# Substitutions in a nanobody against a DinB-like protein

The target was a DinB-like domain-containing protein from Chloroflexota.

Target sequence: MTSTQEKITVTRDELFAHLNTTVAQFIELYQHIPNPEAVQVDAWTAKNVLCHVTFWHESFARNVRDLVNDIPPRPLKGRYADLNQQCFAEMDPLPIETILQRFSNAQDTIRANVFNPKLTLIPYKKGSRDYTPEEHLYIVTEHVQDHLQTIKKIISRRKA

Starting nanobody, numbered sequentially: QVQLVESGGGLVQPGGSLRLSCAASGFIFEDYTMNWYRQVPGQGLEWVTSIEPSGDIDYADSVKGRFTVSRDNPKSTVSLQMNSLKPEDTGVYYCMALGPYGVIGKHWGQGTQVTVSS

All structures and outcomes here were computed rather than measured, so read every effect on binding as a prediction.

## Trial 1: P53D

P53D, in the nanobody's CDR2 loop, scored above the starting design and became the reference. The proline had only grazed target G127 and S128, whereas the aspartate hydrogen-bonded to S128. Proline's ring cannot make such a bond, so the gain plausibly came from giving this polar target loop a partner.

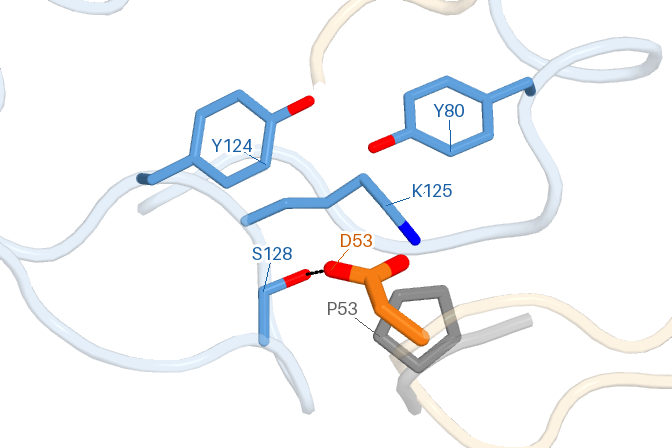
P53D, with the old side chain in gray, the new one in orange, and target Y80, Y124, K125 and S128 in blue. Each close-up shows one of several predicted models, with close polar atoms joined by dashes; only those that persist from model to model count as bonds in the text.

## Trial 2: G26F and Y32D

Together, the CDR1 substitutions G26F and Y32D were predicted to destabilize the complex severely, and both were dropped. Neither original residue had made a consistent target contact, and the variant could not be placed reliably, so contacts did not explain the result. The flexible glycine or the aromatic tyrosine may have supported the loop's shape.

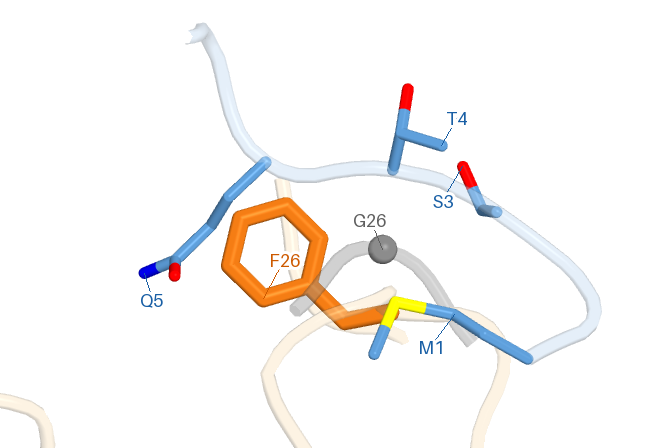
G26F, overlaid on the earlier design's pose, near target M1, S3, T4 and Q5.

## Trial 3: S54E and D58N

With S54E and D58N in CDR2, the nanobody scored far below the reference, which stayed in place. E54 kept the serine's contact with target G127 and added a salt bridge to target K125. At position 58, packing and a salt bridge with target R79 gave way to a hydrogen bond. Removing the charge beside that arginine may have been costly, as may lengthening residue 54, but the trial did not separate the two.

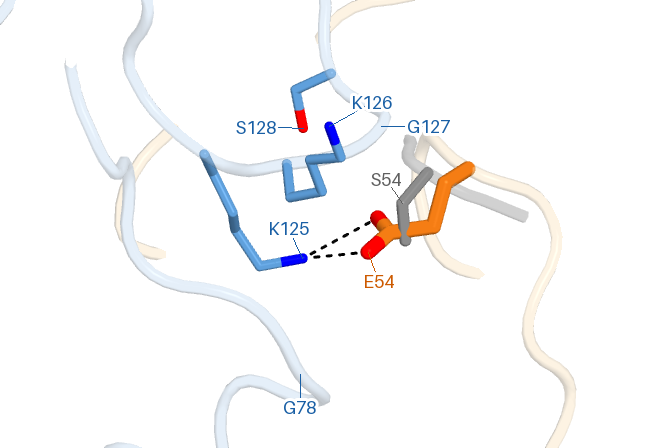
S54E beside target G78, K125, K126, G127 and S128.

## Trial 4: Y101F and G105R

Y101F and G105R, both in CDR3, scored about level with the reference and were not kept. Like the tyrosine, F101 nestled against target W56, Y124, I139, V140 and H143, a largely aromatic and hydrophobic patch suited to either ring. Its backbone still hydrogen-bonded to target Y124 and now also to Y80.

R105 formed a salt bridge with target E142, where glycine had made no lasting contact, and binder I104 exchanged target I139 for D146. The substitutions may each have mattered little, or their effects may have canceled.

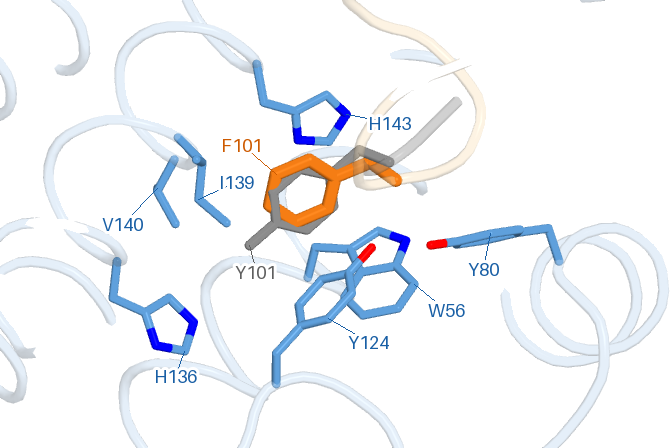
Y101F among target W56, Y80, Y124, I139, V140 and H143.

## Trial 5: T33W and D56F

Combining T33W in CDR1 with D56F in CDR2 was expected to give a weaker binder, so the reference stood. W33 rested against target Y80, which the threonine had hardly reached. F56 kept the aspartate's contact with target R79 and extended to G78.

New hydrogen bonds to the target appeared along CDR2, but target R79 lost its packing against binder E52 and its salt bridge with binder D58. A less acidic setting for that arginine may have outweighed the added aromatic packing.

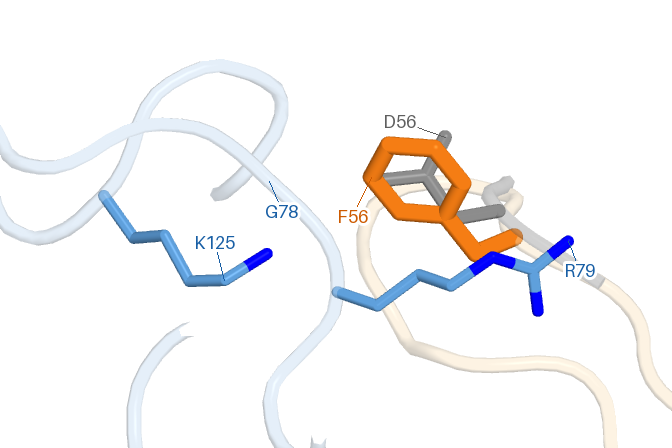
D56F next to target G78, R79 and K125.

## Trial 6: S54N and Y101V

The variant carrying S54N in CDR2 and Y101V in CDR3 scored far below the reference and was discarded. Its position on the target was too uncertain for new contacts to be read. Valine is probably too short to span the target patch around W56, Y124 and V140 as the tyrosine ring had, although replacing the serine beside target G127 could also have contributed.

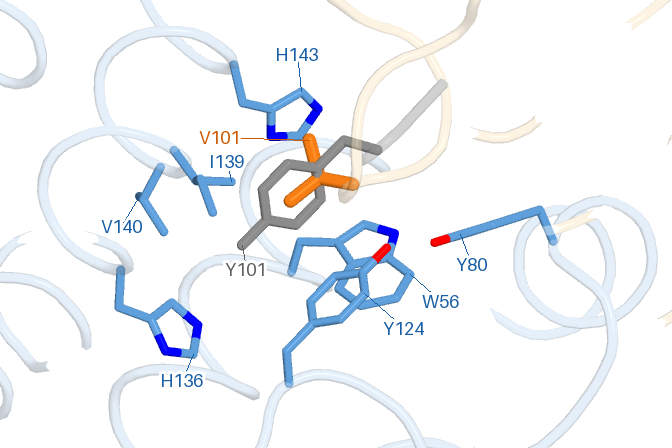
Y101V with target W56, Y80, Y124, I139, V140 and H143.

## Trial 7: I104T and G105Q

The neighboring CDR3 substitutions I104T and G105Q were predicted to stabilize the complex, and they joined P53D in the reference. I104 had lain against target I139, E142 and H143, while T104 sat farther along that helix, against H143, D146 and H147. Q105 hydrogen-bonded to target D146 through its backbone, a contact the glycine had lacked.

Elsewhere, binder V103 reached target W44, and binder D53 gained a hydrogen bond to target Y80. Polar residues may have suited this polar stretch of helix and let the loop settle differently, but neither substitution was tested alone.

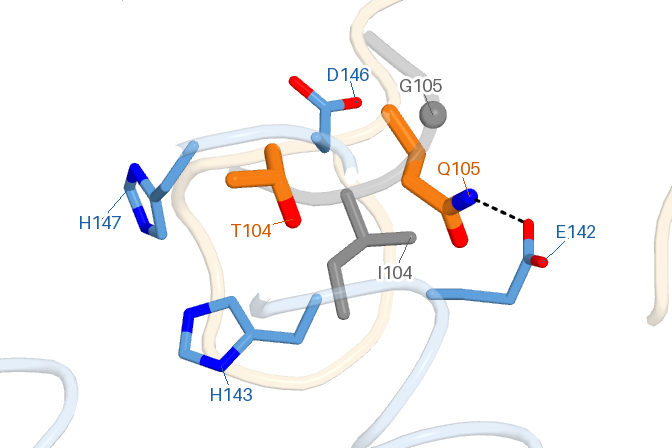
I104T and G105Q beside target E142, H143, D146 and H147, with the old binder overlaid on the new pose.

## Trial 8: D31W and T33F

D31W and T33F in CDR1 were expected to make a much weaker binder, and neither was retained. D31 had formed a salt bridge with target R129 and a hydrogen bond with target Y131. Tryptophan traded those bonds for packing against target Y124, Y131, H136 and I139.

F33 leaned on target Y80, while binder E52 lost its interactions with target R79, Y80 and K125. The large rings seemingly disturbed polar pairings worth more than the surface they covered.

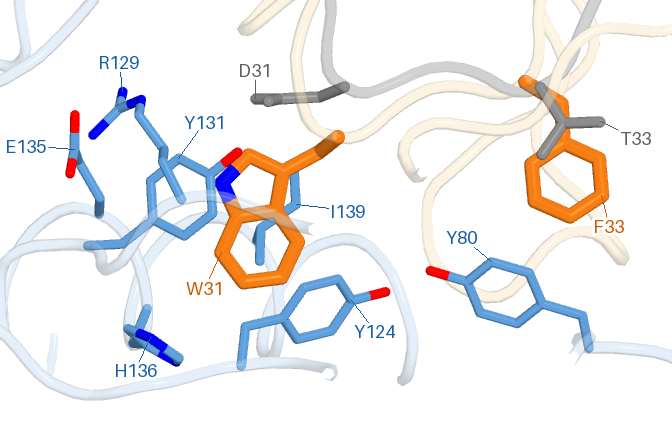
D31W and T33F among target Y80, Y124, R129, Y131, H136 and I139.

## Trial 9: I28W and S54D

Pairing I28W in CDR1 with S54D in CDR2 left predicted stability essentially unchanged, and the reference remained. I28 had merely brushed target R129, but W28 spread across target Q5, I8, E135, Y138 and I139. D54 stayed against target G127 and formed a salt bridge with target K125.

That lysine also switched from binder E52 to binder D53, which lost its hydrogen bond to target Y80. A gain from the tryptophan might have been offset by crowding another negative charge into an already acidic CDR2.

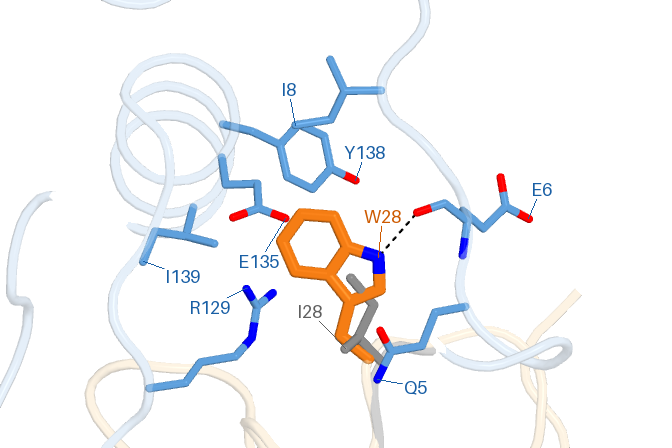
I28W near target Q5, I8, R129, E135, Y138 and I139.

## Trial 10: E30P and Y101F

E30P in CDR1 plus Y101F in CDR3 scored below the reference and went no further. Proline gave up the glutamate's salt bridge with target R129 and found no stable contact in return, while F101 reproduced the tyrosine's contacts. The visible loss was therefore at position 30, where proline may also have constrained the backbone, though a cost from removing the tyrosine hydroxyl could not be excluded.

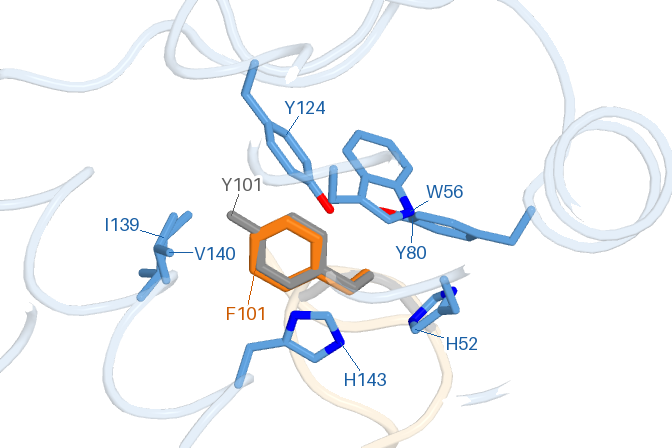
Y101F surrounded by target H52, W56, Y80, Y124, I139, V140 and H143.

## Trial 11: S54D and Y101F

S54D in CDR2, this time with Y101F in CDR3, was predicted to destabilize the complex and was set aside. F101 preserved the ring's packing and added a backbone hydrogen bond to target Y80. Binder D54 and D53 both gained salt bridges to target K125, and binder Q105 gained a hydrogen bond to target D146, while D53 again lost its bond to target Y80.

These mostly favorable-looking changes did not explain the decline. Repulsion between adjacent acids, or the cost of stripping water from them, was one possibility.

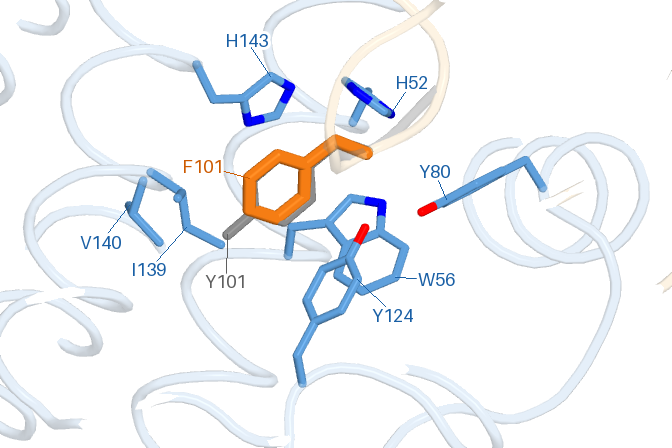
Y101F alongside target H52, W56, Y80, Y124, I139, V140 and H143.

## Trial 12: G102F

On its own, G102F in CDR3 scored far below the reference and was rejected. The glycine had only skimmed target Y80, and the much larger phenylalanine made just glancing contact with target H143. Binder T104 gained a hydrogen bond to target D146 but stopped packing against H143. Glycine permits backbone angles that other residues resist, so it probably helped the loop turn beside binder Y101.

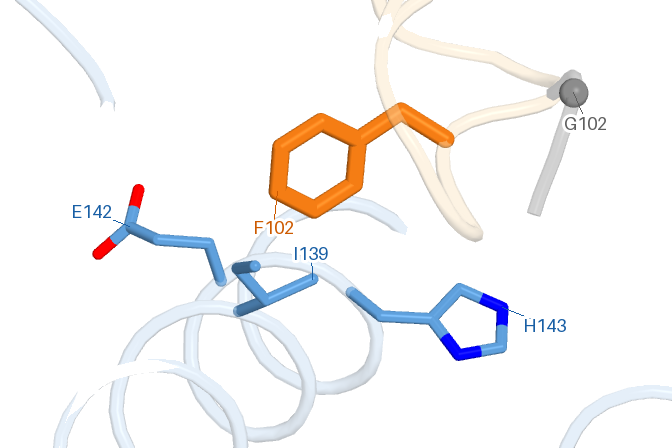
G102F near target I139, E142 and H143, with the old binder overlaid on the new pose.

## Trial 13: D31V and T104S

A weaker binder was the prediction for the next pair, so the reference held.

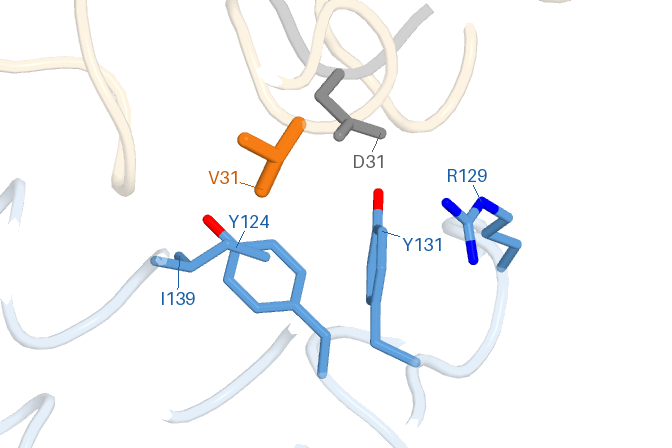
D31V beside target Y124, R129, Y131 and I139.

## Trial 14: I28W and E30Q

I28W and E30Q, both in CDR1, were expected to yield a stronger binder, and this variant became the reference. Unlike the isoleucine, W28 lay against target T4, E135, Y138 and I139. Q30 could no longer form a salt bridge with target R129 but packed against it, and binder D31 kept its own bridge while also packing there. Binder D53 exchanged its bond to target Y80 for a salt bridge with K125, and the backbone of binder Y101 bonded to Y80.

The broad tryptophan ring on a helical surface was a plausible source of the gain. However, I28W had produced no net change alongside S54D, so the credit belonged to the pair.

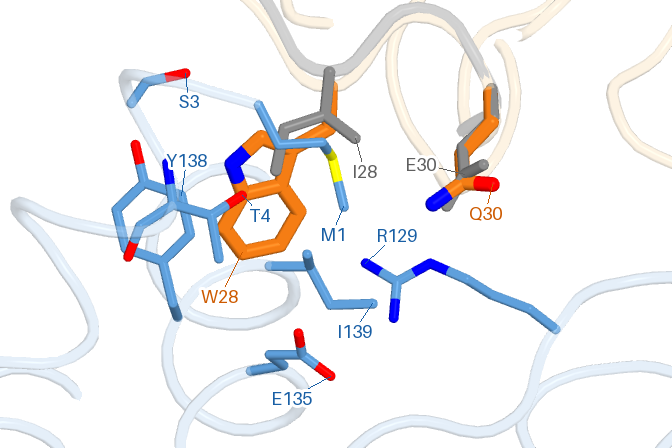
I28W and E30Q with target T4, R129, E135, Y138 and I139.

## Trial 15: D53G and Q105N

D53G in CDR2 and Q105N in CDR3 were predicted to destabilize the complex and were not adopted. Glycine lost the aspartate's salt bridge to target K125 and hydrogen bond to target S128, leaving only a faint contact with G127. N105 maintained the backbone bond to target D146, though binder V103 lost contact with target H147. Given the first trial, removing D53 seemed the likelier cause.

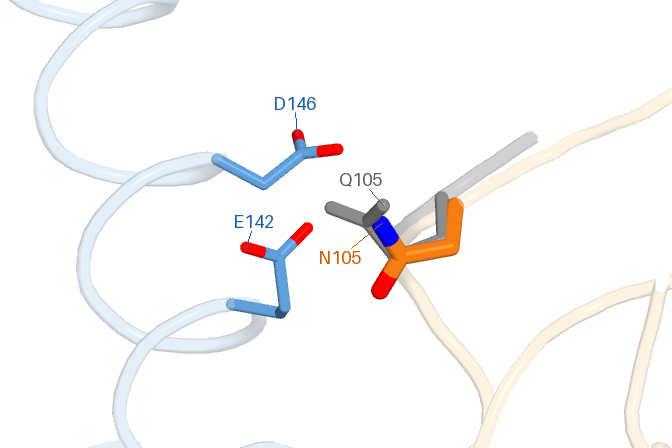
Q105N next to target E142 and D146.

## The final design

The best design came from trial 14. It carried I28W, E30Q, P53D, I104T and G105Q, scored far above the starting nanobody, and had a confidently modeled interface.

Final sequence: QVQLVESGGGLVQPGGSLRLSCAASGFWFQDYTMNWYRQVPGQGLEWVTSIEDSGDIDYADSVKGRFTVSRDNPKSTVSLQMNSLKPEDTGVYYCMALGPYGVTQKHWGQGTQVTVSS

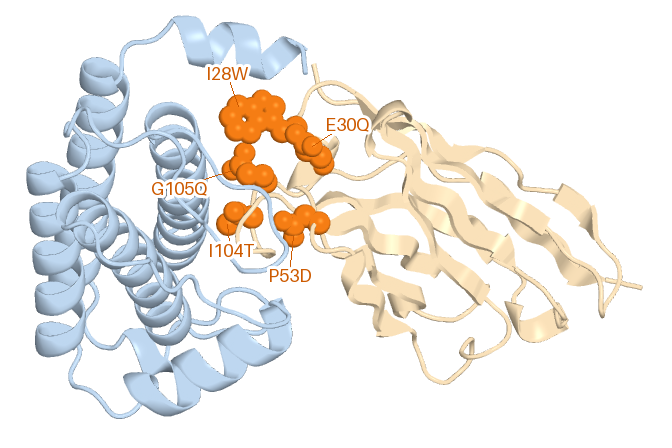
The whole final complex, with the target in pale blue, the binder in pale orange, and side chains that differ from the start as orange spheres.

## What this target wants from a binder

In the binder's CDR3, the predictions favored an aromatic ring at 101 against target W56, Y124, I139, V140 and H143. Tyrosine was the safest choice, since phenylalanine kept the packing but never appeared in an improved variant. They also favored glycine at 102 and the polar pair T104 and Q105 near target D146.

In CDR1, they favored W28 against target Y138 and I139, combined with Q30, and an aspartate at 31 to engage target R129 and Y131. In CDR2, the best-supported choice was D53, facing target K125 and S128. It was accompanied by a small serine at 54 and by the acidic E52 and D56 beside target R79.

The predictions disfavored phenylalanine at binder position 102. On the less certain evidence of paired substitutions, they also argued against valine at 101, proline at 30, hydrophobic residues at 31, aromatics at 33 or 56, and replacing G26, Y32, S54 or D58. Added packing tended to score poorly when it displaced the charged pairings made by binder D31 or CDR2.